Recognition of a histidine kinase by a minibinder

The target is a multi-sensor signal transduction histidine kinase from Nitrolancea hollandica, and the sequence used may represent one domain of it. Its binding site spans a sheet with an exposed edge, neighboring loops and two helices.

Target sequence: MERALDLAQRTVREARAVVANLRPTALDDFGLAAALKLEVETLLREGWKIDYCQELGDERLPAPVETALFRMAQESLTNVRKHADTTEVRIVLGRSGTTVSLEVRDRGQGFDPGAVPYNGGADERVGLVGMRERITLLGGQFTIESTPGAGTRVMAAVPLVNGDAGQGR

Starting binder, 81 residues: PPHPDLSSWELDDLAAERAGTRRTITFTYDPDTGILTVEATGQPTQTYPAAEMQSPLAQLLIRLDRIERRLDRLAGRRRHQ

In silico complex, binder last:
Amino acid sequence: MERALDLAQRTVREARAVVANLRPTALDDFGLAAALKLEVETLLREGWKIDYCQELGDERLPAPVETALFRMAQESLTNVRKHADTTEVRIVLGRSGTTVSLEVRDRGQGFDPGAVPYNGGADERVGLVGMRERITLLGGQFTIESTPGAGTRVMAAVPLVNGDAGQGR
Amino acid sequence: PPHPDLSSWELDDLAAERAGTRRTITFTYDPDTGILTVEATGQPTQTYPAAEMQSPLAQLLIRLDRIERRLDRLAGRRRHQ
């Protein structure tokens, strides 16, 4: 009984890790801050105006956290390309205590976030459901701030799991 | 507050705050209850059962999370010594 339960637990964790590791090699090799920098450099070469600030340096986060935040940034930048009618963006990757935060902000046309359905229908803005789910499944908070004519800010705050990373404060 | 060397982004934030034009929506998921809480400017808090998914990968991650939590609860009752 206990041996079978332990095996089931390990199997689920390994399956989840495999699914979560469907991610770019740069994220595995260099971590979140460097992987985001590579995304930013590509867009700068395309003529975007991106201000990228980060406070993690070479710090590695748990793989699910790194993947979720990287995908959030990618999907946010895709939304800017497709919907914002701007190439002016700020990205902030921060750390406050045991919480990691990511913000992607544009100076585009914006929208009323309360008027968009979030129930998983076809009417959703591309990627918002996926970003919300990736962040909230980690126990994080996902926030959109937007007003028509005033751009959009997408924010995540993810607590680090103390049992795994362990180190305080 | 004064205007120390604030970025243009921070000045935009101050202007929006003073004008009262900020609109936000915030999502929080409770894995113990399976409830997604949604808080939006000018609206009462809303709750929904389990997050709804469109991508197969995200649906798989949700299903794996639910299985893992069930196993952890069983392990807490019968932990191997």

The binder's first helix lies against target R105, R107 and R153. Its first strand pairs with the sheet edge at target F142, I144 and S146, and its second helix runs along the target helix from L5 to V19.

All structures and outcomes here come from computer prediction, and none has been tested experimentally. Each candidate carries one or more replacements in the binder and is compared with the working design, the best found up to that point.

The first candidate, A40R in the second strand, is a better predicted binder. Alanine has no lasting contact with the target, whereas arginine reaches target G114 and hydrogen bonds to the backbone of V116. Its length probably lets it engage a loop beyond alanine's reach. This becomes the working design.

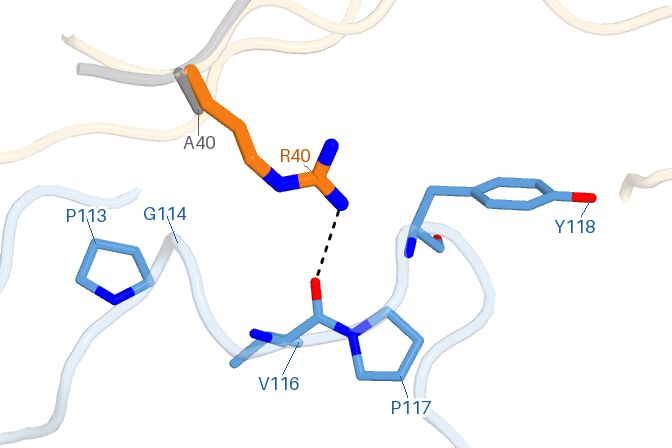
A40R beside target G114, V116 and Y118, with the old side chain gray, the new one orange and target residues blue. Only one of the repeated predictions is pictured each time, with dashes for its possible hydrogen bonds; the text goes by what most predictions agree on, which may be fewer bonds.

R40A/M53Q/Q54Y is predicted to stabilize the complex further. Position 40 reverts and gives up its contacts. In the loop before the second helix, M53 and Q54 only graze the target, but Q53 makes a backbone hydrogen bond to target R132, and Y54 lies against target E133 and L137 while hydrogen bonding to T136. The broad ring is a plausible source of the gain, though it is not tested alone here. All three replacements are carried forward.

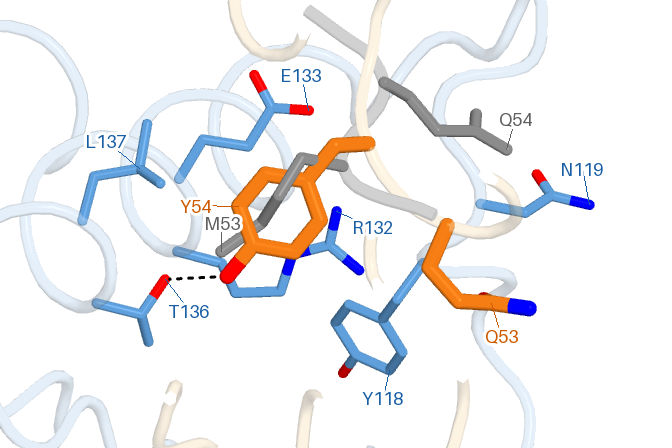
Q54Y and M53Q near target R132, E133, T136 and L137, with the old binder laid onto the new pose.

L64I, in the second helix, leaves predicted binding about the same. Leucine touches target A15 and R16, and isoleucine keeps only R16. The position seems to tolerate a reshaped aliphatic side chain, but the replacement is not kept.

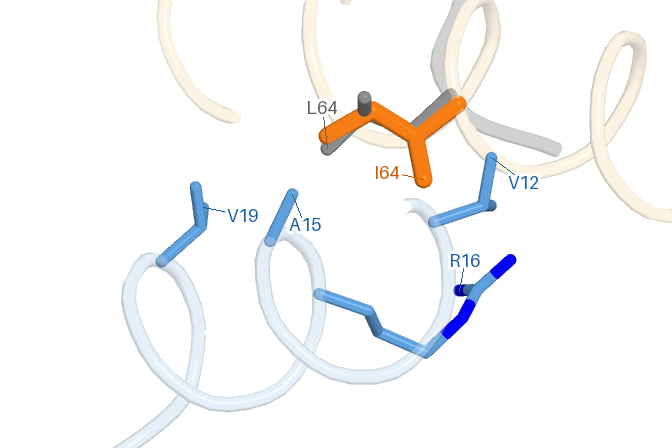
L64I with target V12, A15, R16 and V19.

With L74E, near the end of that helix, the predicted stability of the complex is essentially unchanged. Leucine rests against target L5, while glutamate finds no steady partner. This peripheral hydrophobic contact appears to contribute little, and the working design stands.

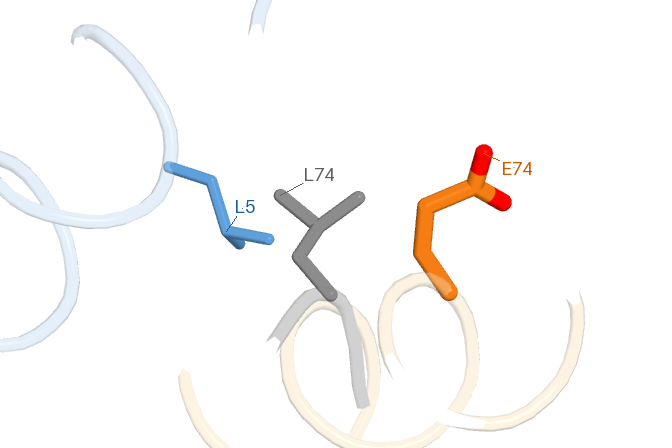
L74E and target L5.

R22L/S55D/I67T gives a far poorer predicted binder. In the loop entering the first strand, L22 still touches target E145 but cannot form arginine's salt bridge. D55 keeps the backbone hydrogen bond to target E133, yet trades serine's side-chain bond for a like charge nearby. T67, in the second helix, makes closer contact with target V12. Either electrostatic change could account for the loss, and the candidate is set aside.

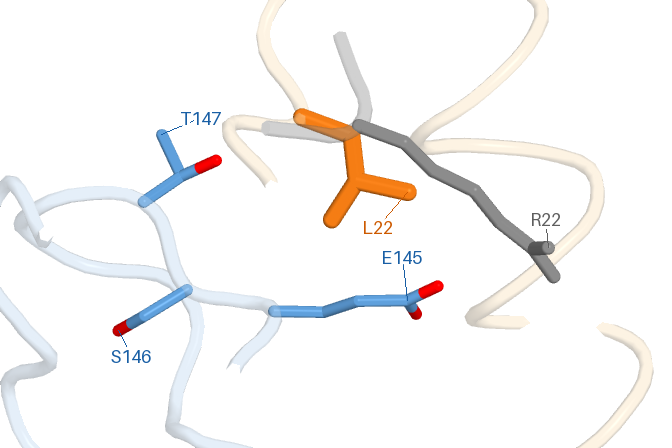
R22L with target E145, S146 and T147.

Y29F/Q53K yields a better predicted binder. In the first strand, phenylalanine covers target T136 and L137 as tyrosine did, and K53 retains the loop's backbone hydrogen bond to target R132. Elsewhere, binder L36 gains contact with target R132, and binder D65 with target R16. The contacts at the replaced positions do not explain the improvement, and neither replacement can be credited alone. Both enter the working design.

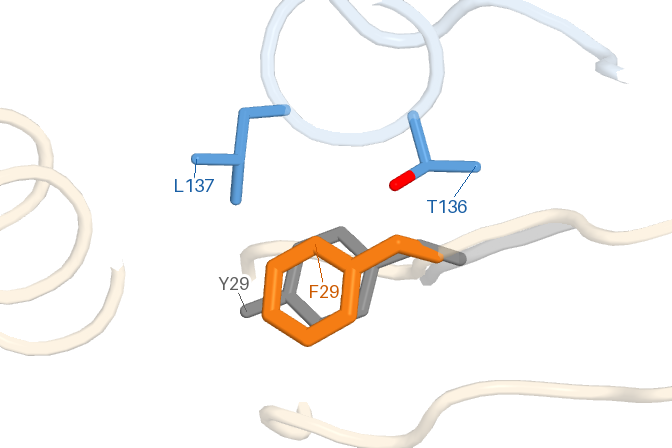
Y29F against target T136 and L137.

D13E/R23S/F27A is predicted to destabilize the complex severely. E13, in the first helix, preserves the salt bridges to target R105 and R153 but comes close to the like charge of E145. In the first strand, S23 loses the salt bridge to target D112, and A27 loses the ring's contacts with target Y118 and F142. Both keep their backbone hydrogen bonds to the sheet, which suggests that strand pairing needs support from side chains. The candidate is rejected.

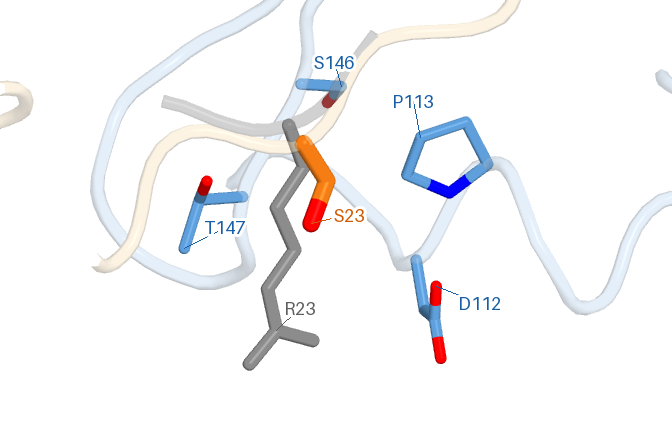
R23S near target D112, P113 and S146.

D13S/F27Q/A75S is a poorer predicted binder, and is not kept. Serine at 13 offers a hydrogen bond to target R105 in place of the salt bridges. Q27 still reaches target Y118 and hydrogen bonds to R132, but its side chain no longer lies against F142. S75, late in the second helix, remains as marginal as alanine. Weaker charge pairing, loss of the aromatic ring, or both are likely responsible.

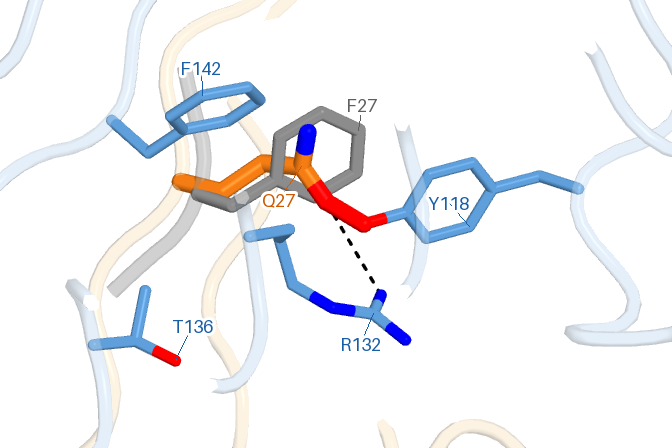
F27Q among target Y118, R132, T136 and F142.

The prediction for D13W/R23E is a less stable complex. Tryptophan spreads over target E145, S146 and R153, but gives up aspartate's salt bridges. Glutamate at 23 faces target D112 with a like charge where arginine supplied an opposite one. The added surface apparently does not compensate for the disrupted charge pattern, and the working design is retained.

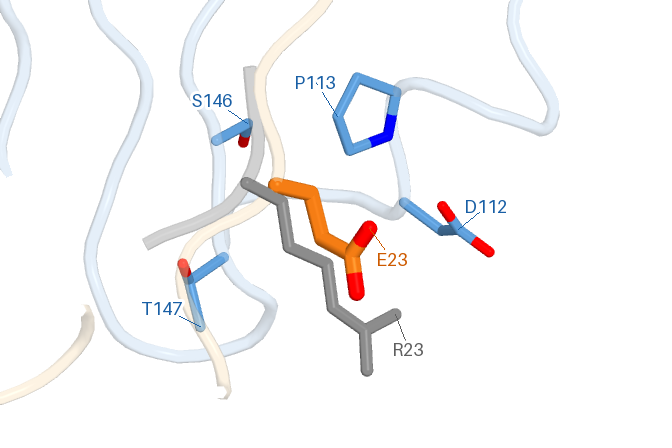
R23E beside target D112, P113 and S146.

W9F, in the first helix, makes no appreciable difference to predicted binding. Phenylalanine occupies the same patch, formed by target V89, R90 and R105 through R107, adds contact with E88, and keeps the backbone hydrogen bond to R105. Either ring seems able to cover this surface, and tryptophan stays.

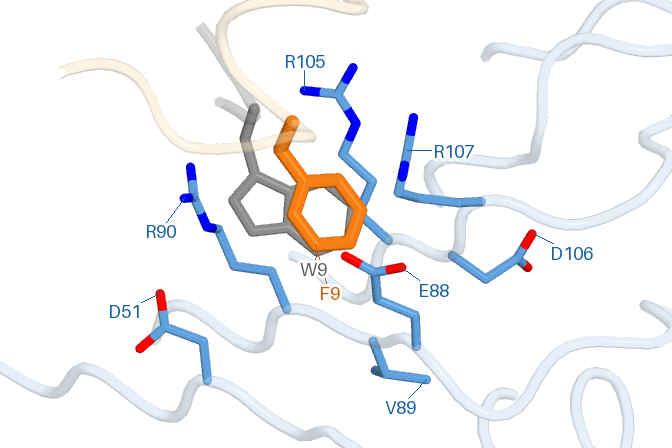
W9F with target E88, V89, R90, R105, D106 and R107.

Y54E is predicted to destabilize the complex greatly. Glutamate forms a salt bridge with target R132, but tyrosine's contacts with E133, T136 and L137 disappear, as does the backbone hydrogen bond from neighboring binder K53. As a lone replacement, it shows that position 54 matters in the prediction. A small charged group seems a poor substitute for a ring on this partly hydrophobic surface, and Y54 remains.

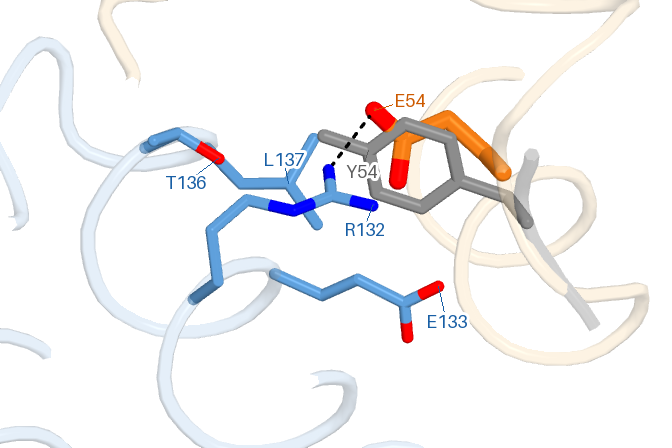
Y54E near target R132, E133, T136 and L137.

R22S/S55H/L64W makes a poorer predicted binder. S22 exchanges the salt bridge to target E145 for a hydrogen bond, and H55 holds target E133 only through the backbone. W64 has no steady contact, and nearby binder L61 loses target V19 and L137. Tryptophan may be too bulky where isoleucine was tolerated, though the polar losses could also be responsible. None of these is adopted.

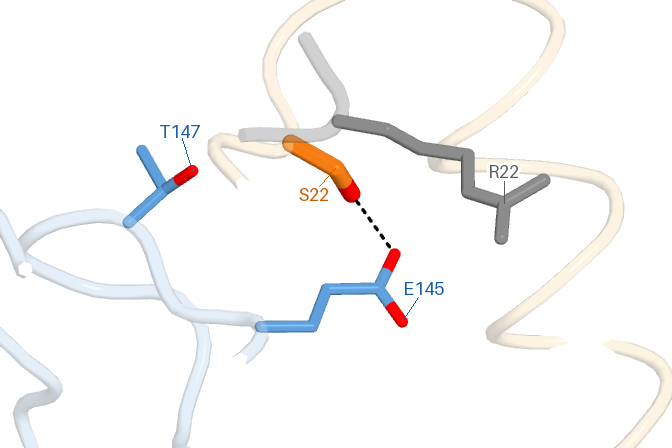
R22S with target E145 and T147.

R23I/L61F is also predicted to destabilize the complex. I23 keeps contact with target P113 and the backbone pairing with S146, but loses D112. In the second helix, F61 touches target V19 and L137 without reaching A20 as leucine does. Every candidate lacking the R23 salt bridge has fared worse, which suggests that it matters, although each carries other replacements too. The working design is unchanged.

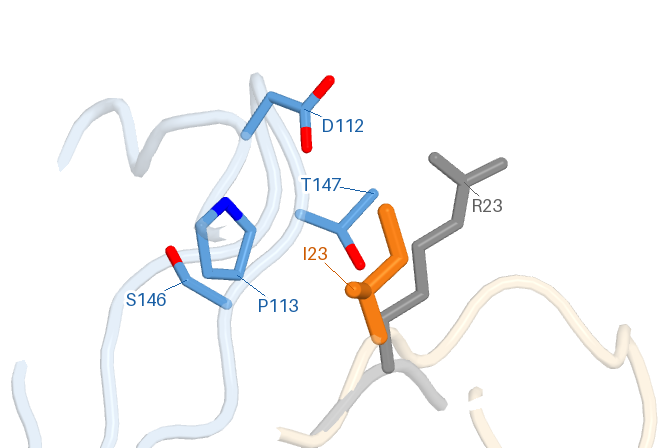
R23I near target D112, P113 and S146.

Predicted binding is poorer with Y54M/L71H. Methionine retains target E133 but loses L137 and the hydrogen bond to T136. In the second helix, L71 nestles among target L5, A8, Q9 and V12, whereas the more polar histidine holds none of them, and neighboring binder E68 and D72 lose contacts too. Reduced hydrophobic coverage at either site could explain the result, and the candidate is dropped.

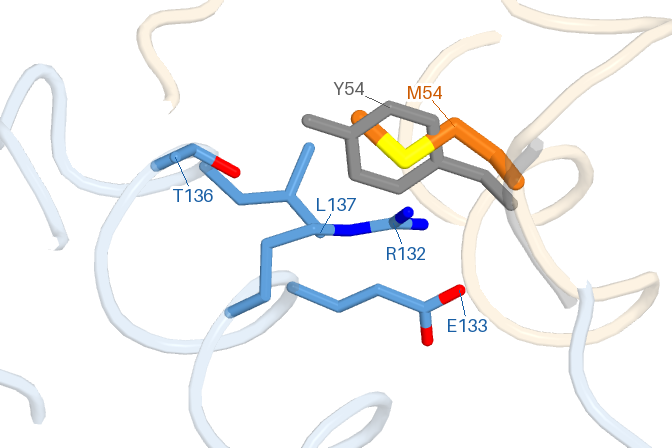
Y54M with target R132, E133, T136 and L137.

T26A, in the first strand, is about neutral for the predicted complex. Alanine touches target Q141 and T143 but cannot make threonine's hydrogen bond to T143. That bond appears dispensable, although with nothing gained, threonine is retained.

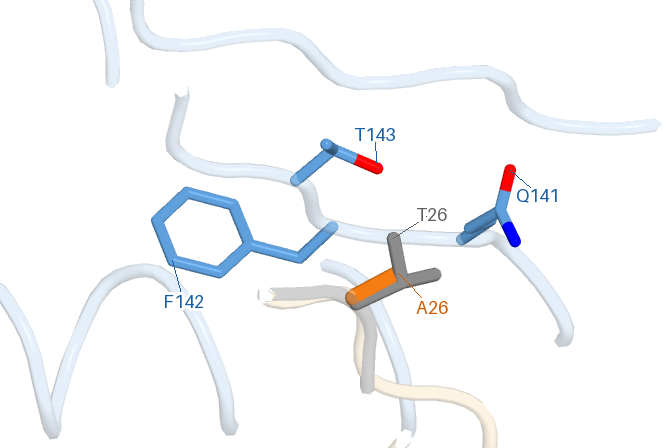
T26A across from target Q141, F142 and T143.

Y54F/L60R/E68A is neither a better nor a poorer predicted binder. F54 keeps the ring against target E133 and L137 without the hydrogen bond to T136. In the second helix, R60 loses leucine's faint contact with target V19, while A68 gives up target V12 and the salt bridge to R16 and touches A8. Unless these effects offset one another, the ring at 54 matters more than its hydroxyl. The replacements are not carried forward.

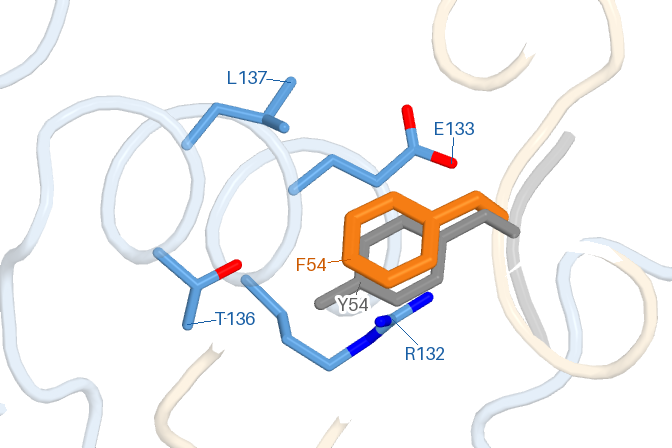
Y54F with target R132, E133, T136 and L137.

The best design overall is the one reached with Y29F/Q53K, which differs from the start by Y29F/M53K/Q54Y. It is a far better predicted binder than the starting design, and its interface is modelled with confidence.

Final sequence: PPHPDLSSWELDDLAAERAGTRRTITFTFDPDTGILTVEATGQPTQTYPAAEKYSPLAQLLIRLDRIERRLDRLAGRRRHQ

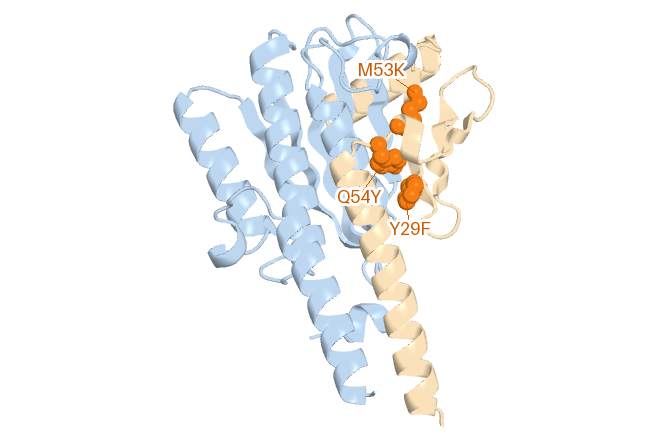
The final complex, with the target pale blue, the binder pale orange and side chains that differ from the start as orange spheres.

For this target, the predictions favor a binder strand paired with the sheet edge through positions 23, 25 and 27, backed by aromatic side chains at 27 and 29. The clearest preference is for a ring at binder position 54, lying over target E133 and L137, while position 9 accepts tryptophan or phenylalanine. Along the second helix, they favor keeping aliphatic side chains at 61, 64 and 71, with more freedom at 74 and perhaps at 60 and 68.

Around these contacts, the predictions favor complementary polar groups: an acid at binder 13 for target R105 and R153, arginines at 22 and 23 for target E145 and D112, and serine at 55 for target E133. They argue most directly against glutamate at 54. On the less certain evidence of combined replacements, they also disfavor acids at 23 or 55, removal of the ring at 27, tryptophan at 64 and histidine at 71.